# Side-chain changes in a minibinder against an adenine-specific DNA methyltransferase

The binder covers a largely helical surface of a site-specific, adenine-specific DNA methyltransferase, where hydrophobic side chains lie among charged ones. All structures and binding outcomes here are computed, and none is measured.

Target sequence: MGAGSVFLNTDFSRYILADINNDLISLYNIVKLRTEEYVAEARKLFTPENNHPDVYYQFRTEFNQSQDPFRRALLFLYLNRHGYNGLCRYNLRGEFNVPFWSL

Starting binder, 72 residues: QKEKEKEKEKLKEELLFIALGLIAIDAYEAARRSSGVKVFVIRFDGRDYVFDEETVKKAQKMFDKFLKKIEQ

In silico complex, binder last:
Amino acid sequence: MGAGSVFLNTDFSRYILADINNDLISLYNIVKLRTEEYVAEARKLFTPENNHPDVYYQFRTEFNQSQDPFRRALLFLYLNRHGYNGLCRYNLRGEFNVPFWSL
Amino acid sequence: QKEKEKEKEKLKEELLFIALGLIAIDAYEAARRSSGVKVFVIRFDGRDYVFDEETVKKAQKMFDKFLKKIEQ
Repeated sequence: MGAGSVFLNTDFSRYILADINNDLISLYNIVKLRTEEYVAEARKLFTPENNHPDVYYQFRTEFNQSQDPFRRALLFLYLNRHGYNGLCRYNLRGEFNVPFWSL
Repeated sequence: QKEKEKEKEKLKEELLFIALGLIAIDAYEAARRSSGVKVFVIRFDGRDYVFDEETVKKAQKMFDKFLKKIEQ
């Protein structure tokens, strides 16, 4: 169960609740509570050298294996930036499975 | 010194909006597939955040701006 709720409104006729991704909630909390540390580590991650498919897939693997909320939050932002069409998608095992997007 | 503290507070607010925007993008894509949703509301941390296509695009642009700043 996520800590937040999403309400969908189509012409103000109804609201639809959708479950919020736990990784997104964790990202928000890390950014809120550890802002300066997050920015410092993000600078090390978002470099021109890391905008490359080999690095992307290594980081995707690391994200899916990591149990550290802070590291997952860093890699989550990276994967959402460099993943295909900005998709955030997981397989049935809960593994992020979006391919690299070379724009 | 006070300018640096003010910049850090702006960065925190920007990052929080980016995080909310990423949540909104995920919810928006799901809603678009299932219905013709034009506006949605995220109720989070005791506040209501209203998103539409323009607000989602703003969050994406702020994300790009943030990345450009940290790549320096």

Each step makes several changes to the binder and compares the result with the incumbent, the best design so far.

## Step 1

The binder receives Leu15Lys + Phe40Tyr + Ile70Val, and predicted binding declines. In the incumbent, Leu15 packs against target Val31, and Ile70 against target Ala42 and Phe46. The variant cannot be placed reliably, but adding charge to one hydrophobic contact and shortening another could both be costly.

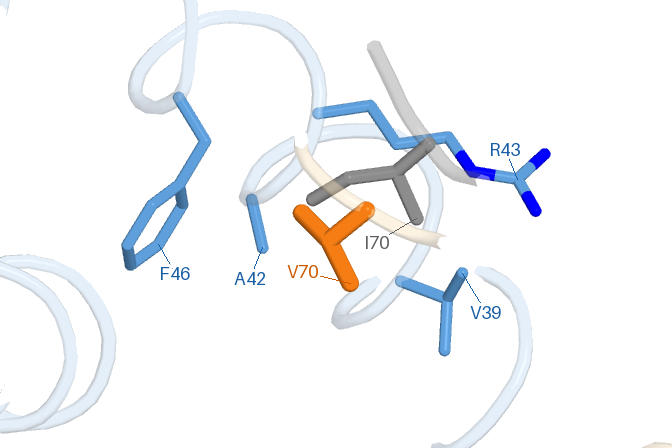
Ile70Val near target Ala42 and Phe46, with the old side chain gray, the new one orange and target residues blue. Throughout, dashed lines are the polar contacts of just the one model drawn; a bond that most other predictions lack is treated as absent in the text.

## Step 2

Between the incumbent and Gly36Gln + Val39Phe + Asp64Asn, the predictions favor neither. Binder Gln36 makes no lasting contact, Phe39 grazes target Phe7, and neutral Asn64 gives up the salt bridge to target Arg81. As the binder shifts, new contacts with target Phe12 and Arg43 may compensate.

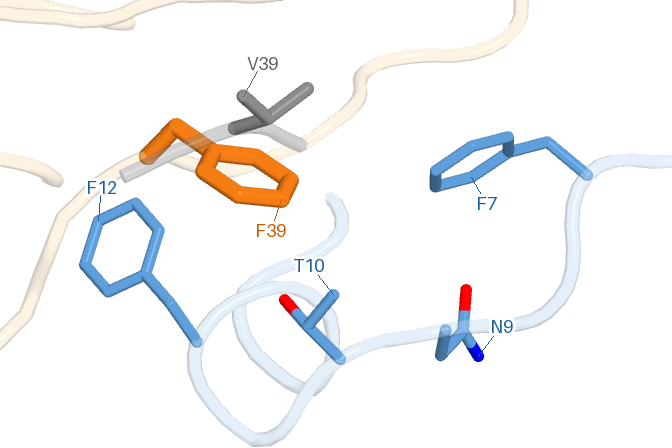
Val39Phe beside target Phe7 and Phe12.

## Step 3

For predicted binding, Leu11Asp + Leu15Asn + Ile23Leu is detrimental. The original side chains cover target Val39, Val31, and the Ile20–Leu24 pair, respectively. No dependable pose emerges, plausibly because aspartate and asparagine are poor partners for valine.

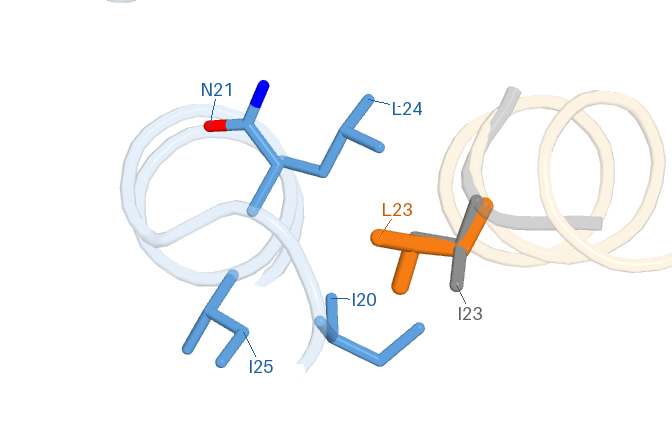
Ile23Leu beside target Ile20 and Leu24.

## Step 4

The Leu11Met + Ile23Phe + Glu71Asn variant is expected to bind about as well as the incumbent. Binder Met11 still covers target Val39, and Phe23 still meets target Ile20 and Leu24. Asn71 trades packing on target Phe46 for a hydrogen bond to its backbone. The hydrophobic contacts appear to tolerate other greasy side chains.

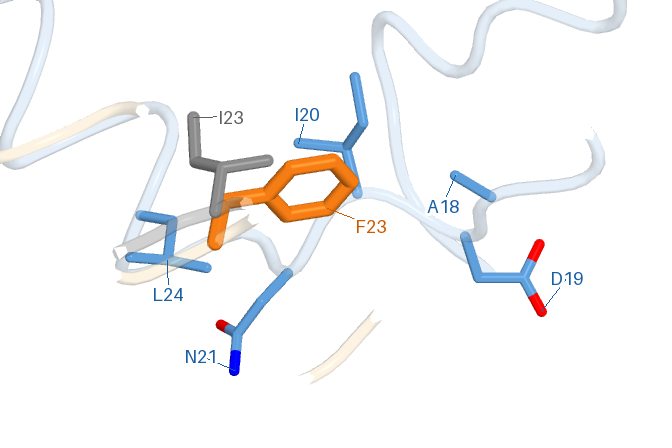
Ile23Phe beside target Ile20 and Leu24.

## Step 5

Lys12Ile + Leu22Ile + Ile23Phe outperforms the incumbent in the predictions and replaces it. In a shifted pose, binder Ile12 adds target Val31 to its contacts, Ile22 settles against target Asn80, and Phe23 spans target Asn21, Leu24, Phe76 and Cys88. Binder Asp26 gains a salt bridge to target Arg89. Broader packing probably helps, though Phe23 brought no net gain with its step 4 partners.

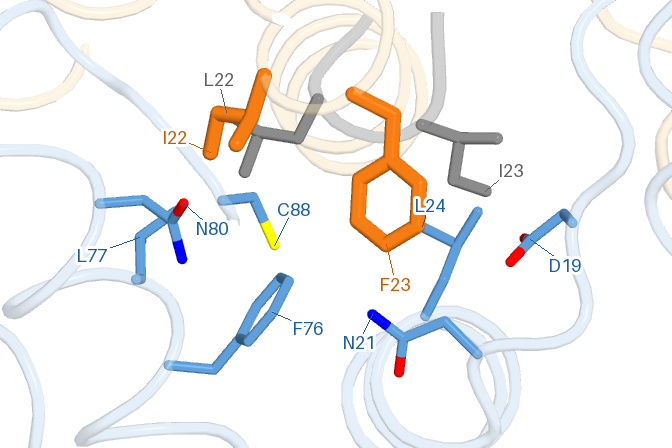
Ile23Phe and Leu22Ile among target Leu24, Phe76, Asn80 and Cys88.

## Step 6

With Leu20Phe + Val37Ile, modelled binding declines. The incumbent's Leu20 rests on target Leu24, and its Val37 on target Tyr15. Both replacements are larger and might crowd these sites, but the variant's position is too uncertain to tell.

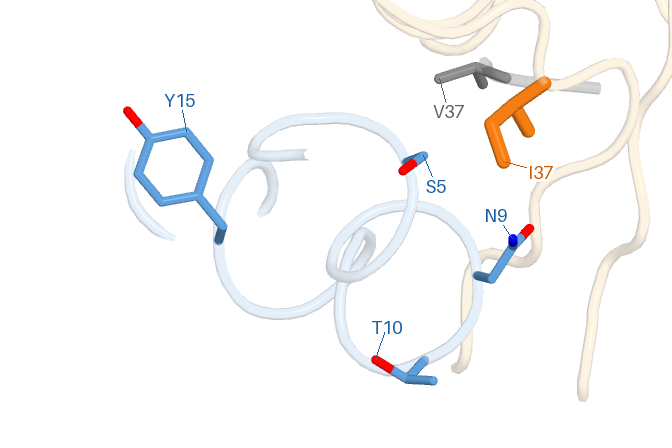
Val37Ile near target Tyr15.

## Step 7

Between the incumbent and Leu16Phe + Phe44Tyr + Phe66Tyr, the incumbent is by far the better predicted binder. Its Leu16 and Phe44 both lie against target Tyr28, with Phe44 also covering target Leu24 and Ile25. Extra bulk and a hydroxyl may fit poorly there, although no trustworthy pose supports this inference.

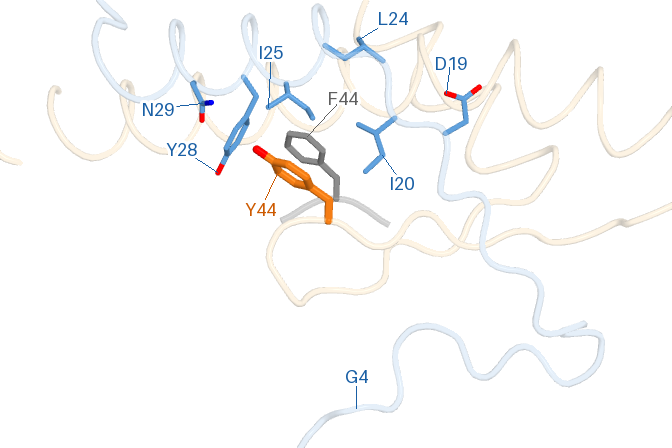
Phe44Tyr near target Leu24, Ile25 and Tyr28.

## Step 8

For computed binding, Phe44Met + Tyr49Trp is beneficial, and both changes carry forward. Binder Met44 keeps the contacts with target Leu24, Ile25 and Tyr28. Trp49 reaches that same tyrosine, where its predecessor had no stable contact, and binder Leu20 joins them. A flexible methionine and a broad indole may together enclose the ring better.

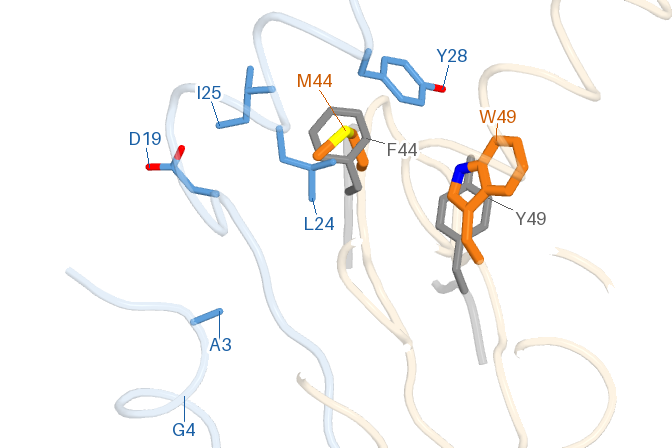
Phe44Met and Tyr49Trp near target Leu24, Ile25 and Tyr28.

## Step 9

The Lys8Leu + Val39Glu + Phe63Thr variant is predicted to bind much like the incumbent. Binder Leu8 adds target Thr35 to its contact with Glu36, and Glu39 forms a salt bridge with target Arg14. The small Thr63, however, loses the packing on target Leu77 and Arg81, so gains and losses may cancel.

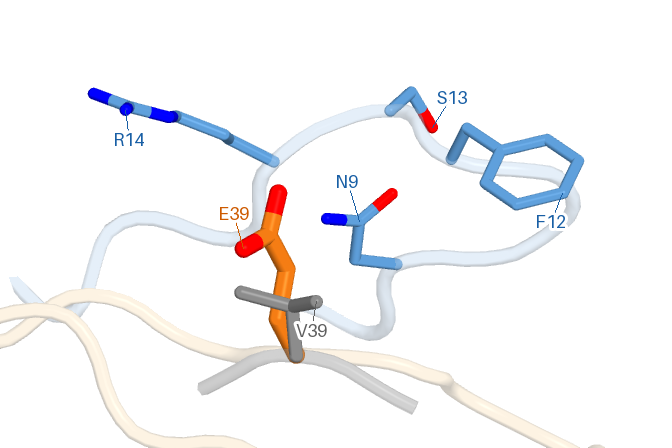
Val39Glu beside target Arg14.

## Step 10

Leu20Val + Arg43Ile + Phe66Ile performs far worse than the incumbent in the model. Binder Val20 keeps target Tyr28 but loses Leu24, while Ile66 no longer reaches target Val39. Ile43 gains a backbone hydrogen bond to target Ser5 and packs on target Phe7, apparently too little to offset the shortened hydrophobic side chains.

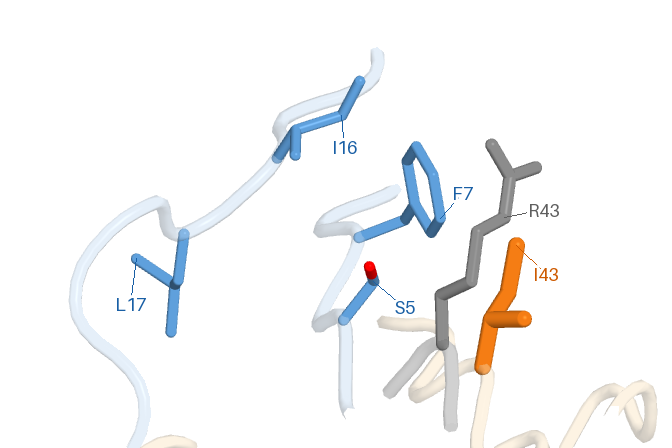
Arg43Ile beside target Ser5 and Phe7.

## Step 11

The next changes are Ser35Val + Phe40Tyr + Phe66Met, and predicted binding falls sharply, leaving no reliable pose. In the incumbent, Phe66 packs on target Val39, whereas the other two residues hardly engage the target. Position 66 is therefore a suspect, but Phe40Tyr also featured in the decline of step 1.

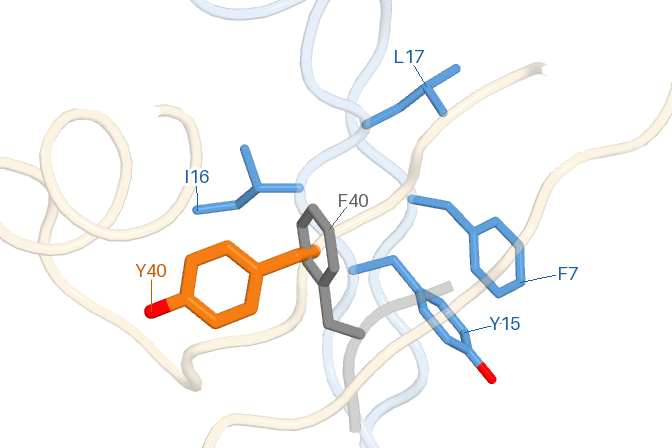
Phe40Tyr near target Phe7 and Tyr15.

## Step 12

Set against Ile12His + Trp49Ile + Ile70Met, the incumbent is much the stronger predicted binder. The replaced residues contact target Thr35, Tyr28, and the Ala42–Arg43–Phe46 patch, respectively. With several sites disturbed and the variant's placement unresolved, the contacts cannot identify a cause.

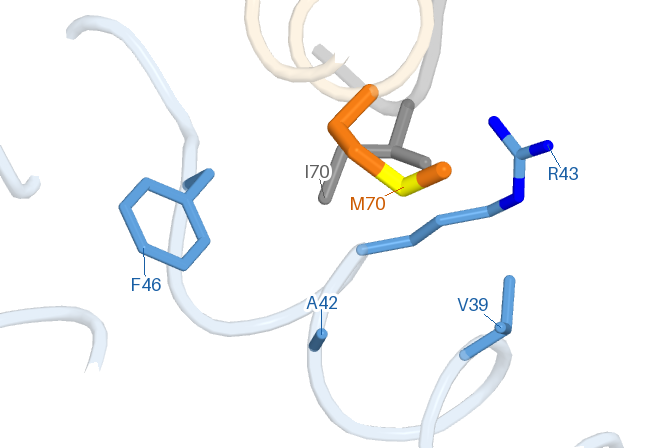
Ile70Met near target Ala42, Arg43 and Phe46.

## Step 13

In the predictions, Lys8Leu + Ile12Lys + Ala19Ile is beneficial, and it becomes the incumbent. Binder Leu8 covers target Thr35 and Glu36, while the restored Lys12 lies along target Lys32 and Thr35. Ile19 extends alanine's contact with target Leu27 to Tyr28 and Val31. Filling this hydrophobic space is a plausible, though not isolated, source of the gain.

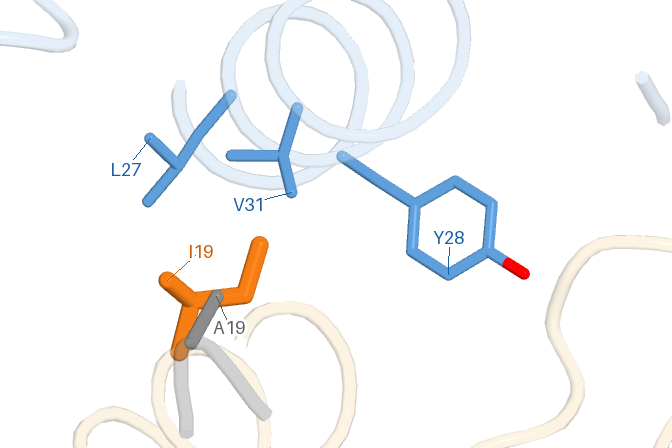
Ala19Ile beside target Leu27, Tyr28 and Val31.

## Step 14

The Leu16Asn + Ile42Lys variant is expected to bind far less well. Binder Leu16 packs on target Tyr28, Val31 and Lys32, but the short, polar Asn16 only brushes the first two. Lys42 loses the contact with target Leu17. The binder shifts and its Leu20 leaves target Leu24 and Tyr28, suggesting wider damage to the packing.

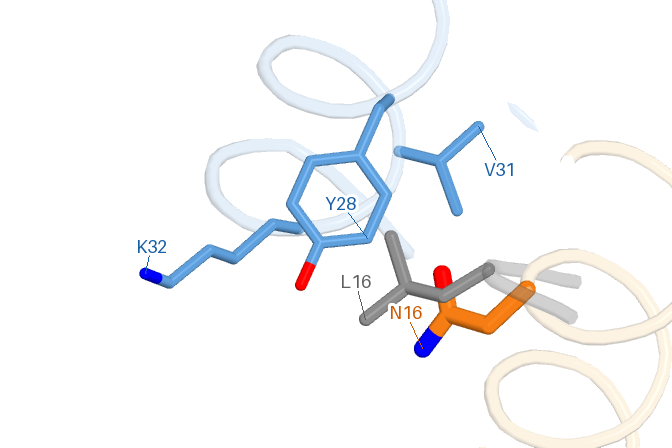
Leu16Asn beside target Tyr28, Val31 and Lys32.

## Step 15

Leu16Lys + Ala27Lys + Leu67Ile performs better than the incumbent in the model and is retained. Binder Lys16 loses target Val31 but still packs on Tyr28 and Lys32, probably through a long aliphatic stem that asparagine lacks. Ile67 preserves the contacts with target Phe46 and Arg81, while Lys27 brings a like charge near target Arg89. These contacts do not explain the gain.

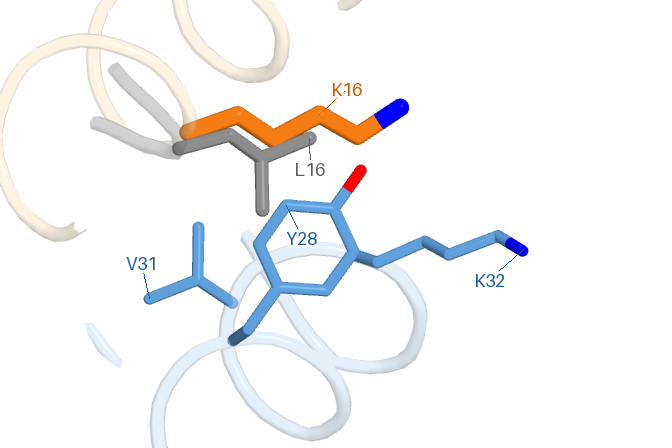
Leu16Lys beside target Tyr28, Val31 and Lys32.

## Step 16

With Glu5Leu + Val39Glu, predicted binding is essentially unchanged, and the incumbent stays. Binder position 5 remains disengaged. Glu39 gains a salt bridge to target Arg14 and backbone hydrogen bonds to target Ser13 and Tyr15. As in step 9, the bridge brings no net benefit, perhaps because water competes for these charges.

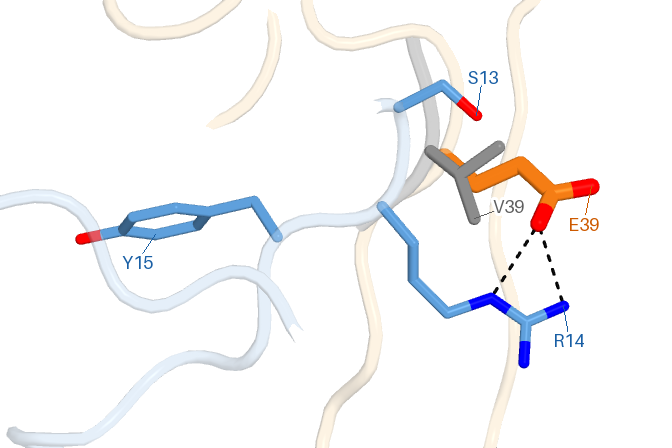
Val39Glu beside target Ser13, Arg14 and Tyr15.

## What the target favors

The best design comes from step 15. Its interface is modelled with confidence, and it is predicted to bind far better than the start.

Final binder: QKEKEKELEKLKEELKFIILGIFAIDKYEAARRSSGVKVFVIRMDGRDWVFDEETVKKAQKMFDKFIKKIEQ

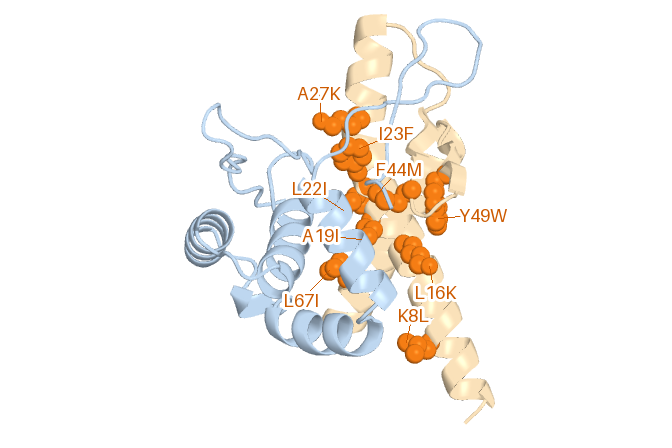
The final complex, with the target pale blue, the binder pale orange and side chains that differ from the start as orange spheres.

The predictions favor hydrophobic coverage of the target helix running from Leu24 to Val31, supplied by binder Leu15, Ile19, Leu20, Phe23 and Met44. Trp49 arrives beside target Tyr28 in a predicted gain, though that contact is not evident in the final model. Near target Lys32 and Thr35, long side chains suit binder positions 12 and 16, and lysine serves at both.

The binder's second helix provides further hydrophobic packing: Phe63 on target Leu77, Phe66 on target Val39, and Ile67 and Ile70 on target Phe46. Binder aspartates 26, 45, 48 and 64 pair with target Arg89, Lys32, Arg14 and Arg81, respectively, although adding a glutamate near Arg14 yields no predicted net gain.

Because changes always come in groups, the cautions are inferences. The predictions disfavor polar residues at binder position 15, short polar ones at 11 and 16, and tyrosine at 40. They favor keeping Leu20, Phe66 and Ile70, since every tested replacement of these accompanies weaker modelled binding.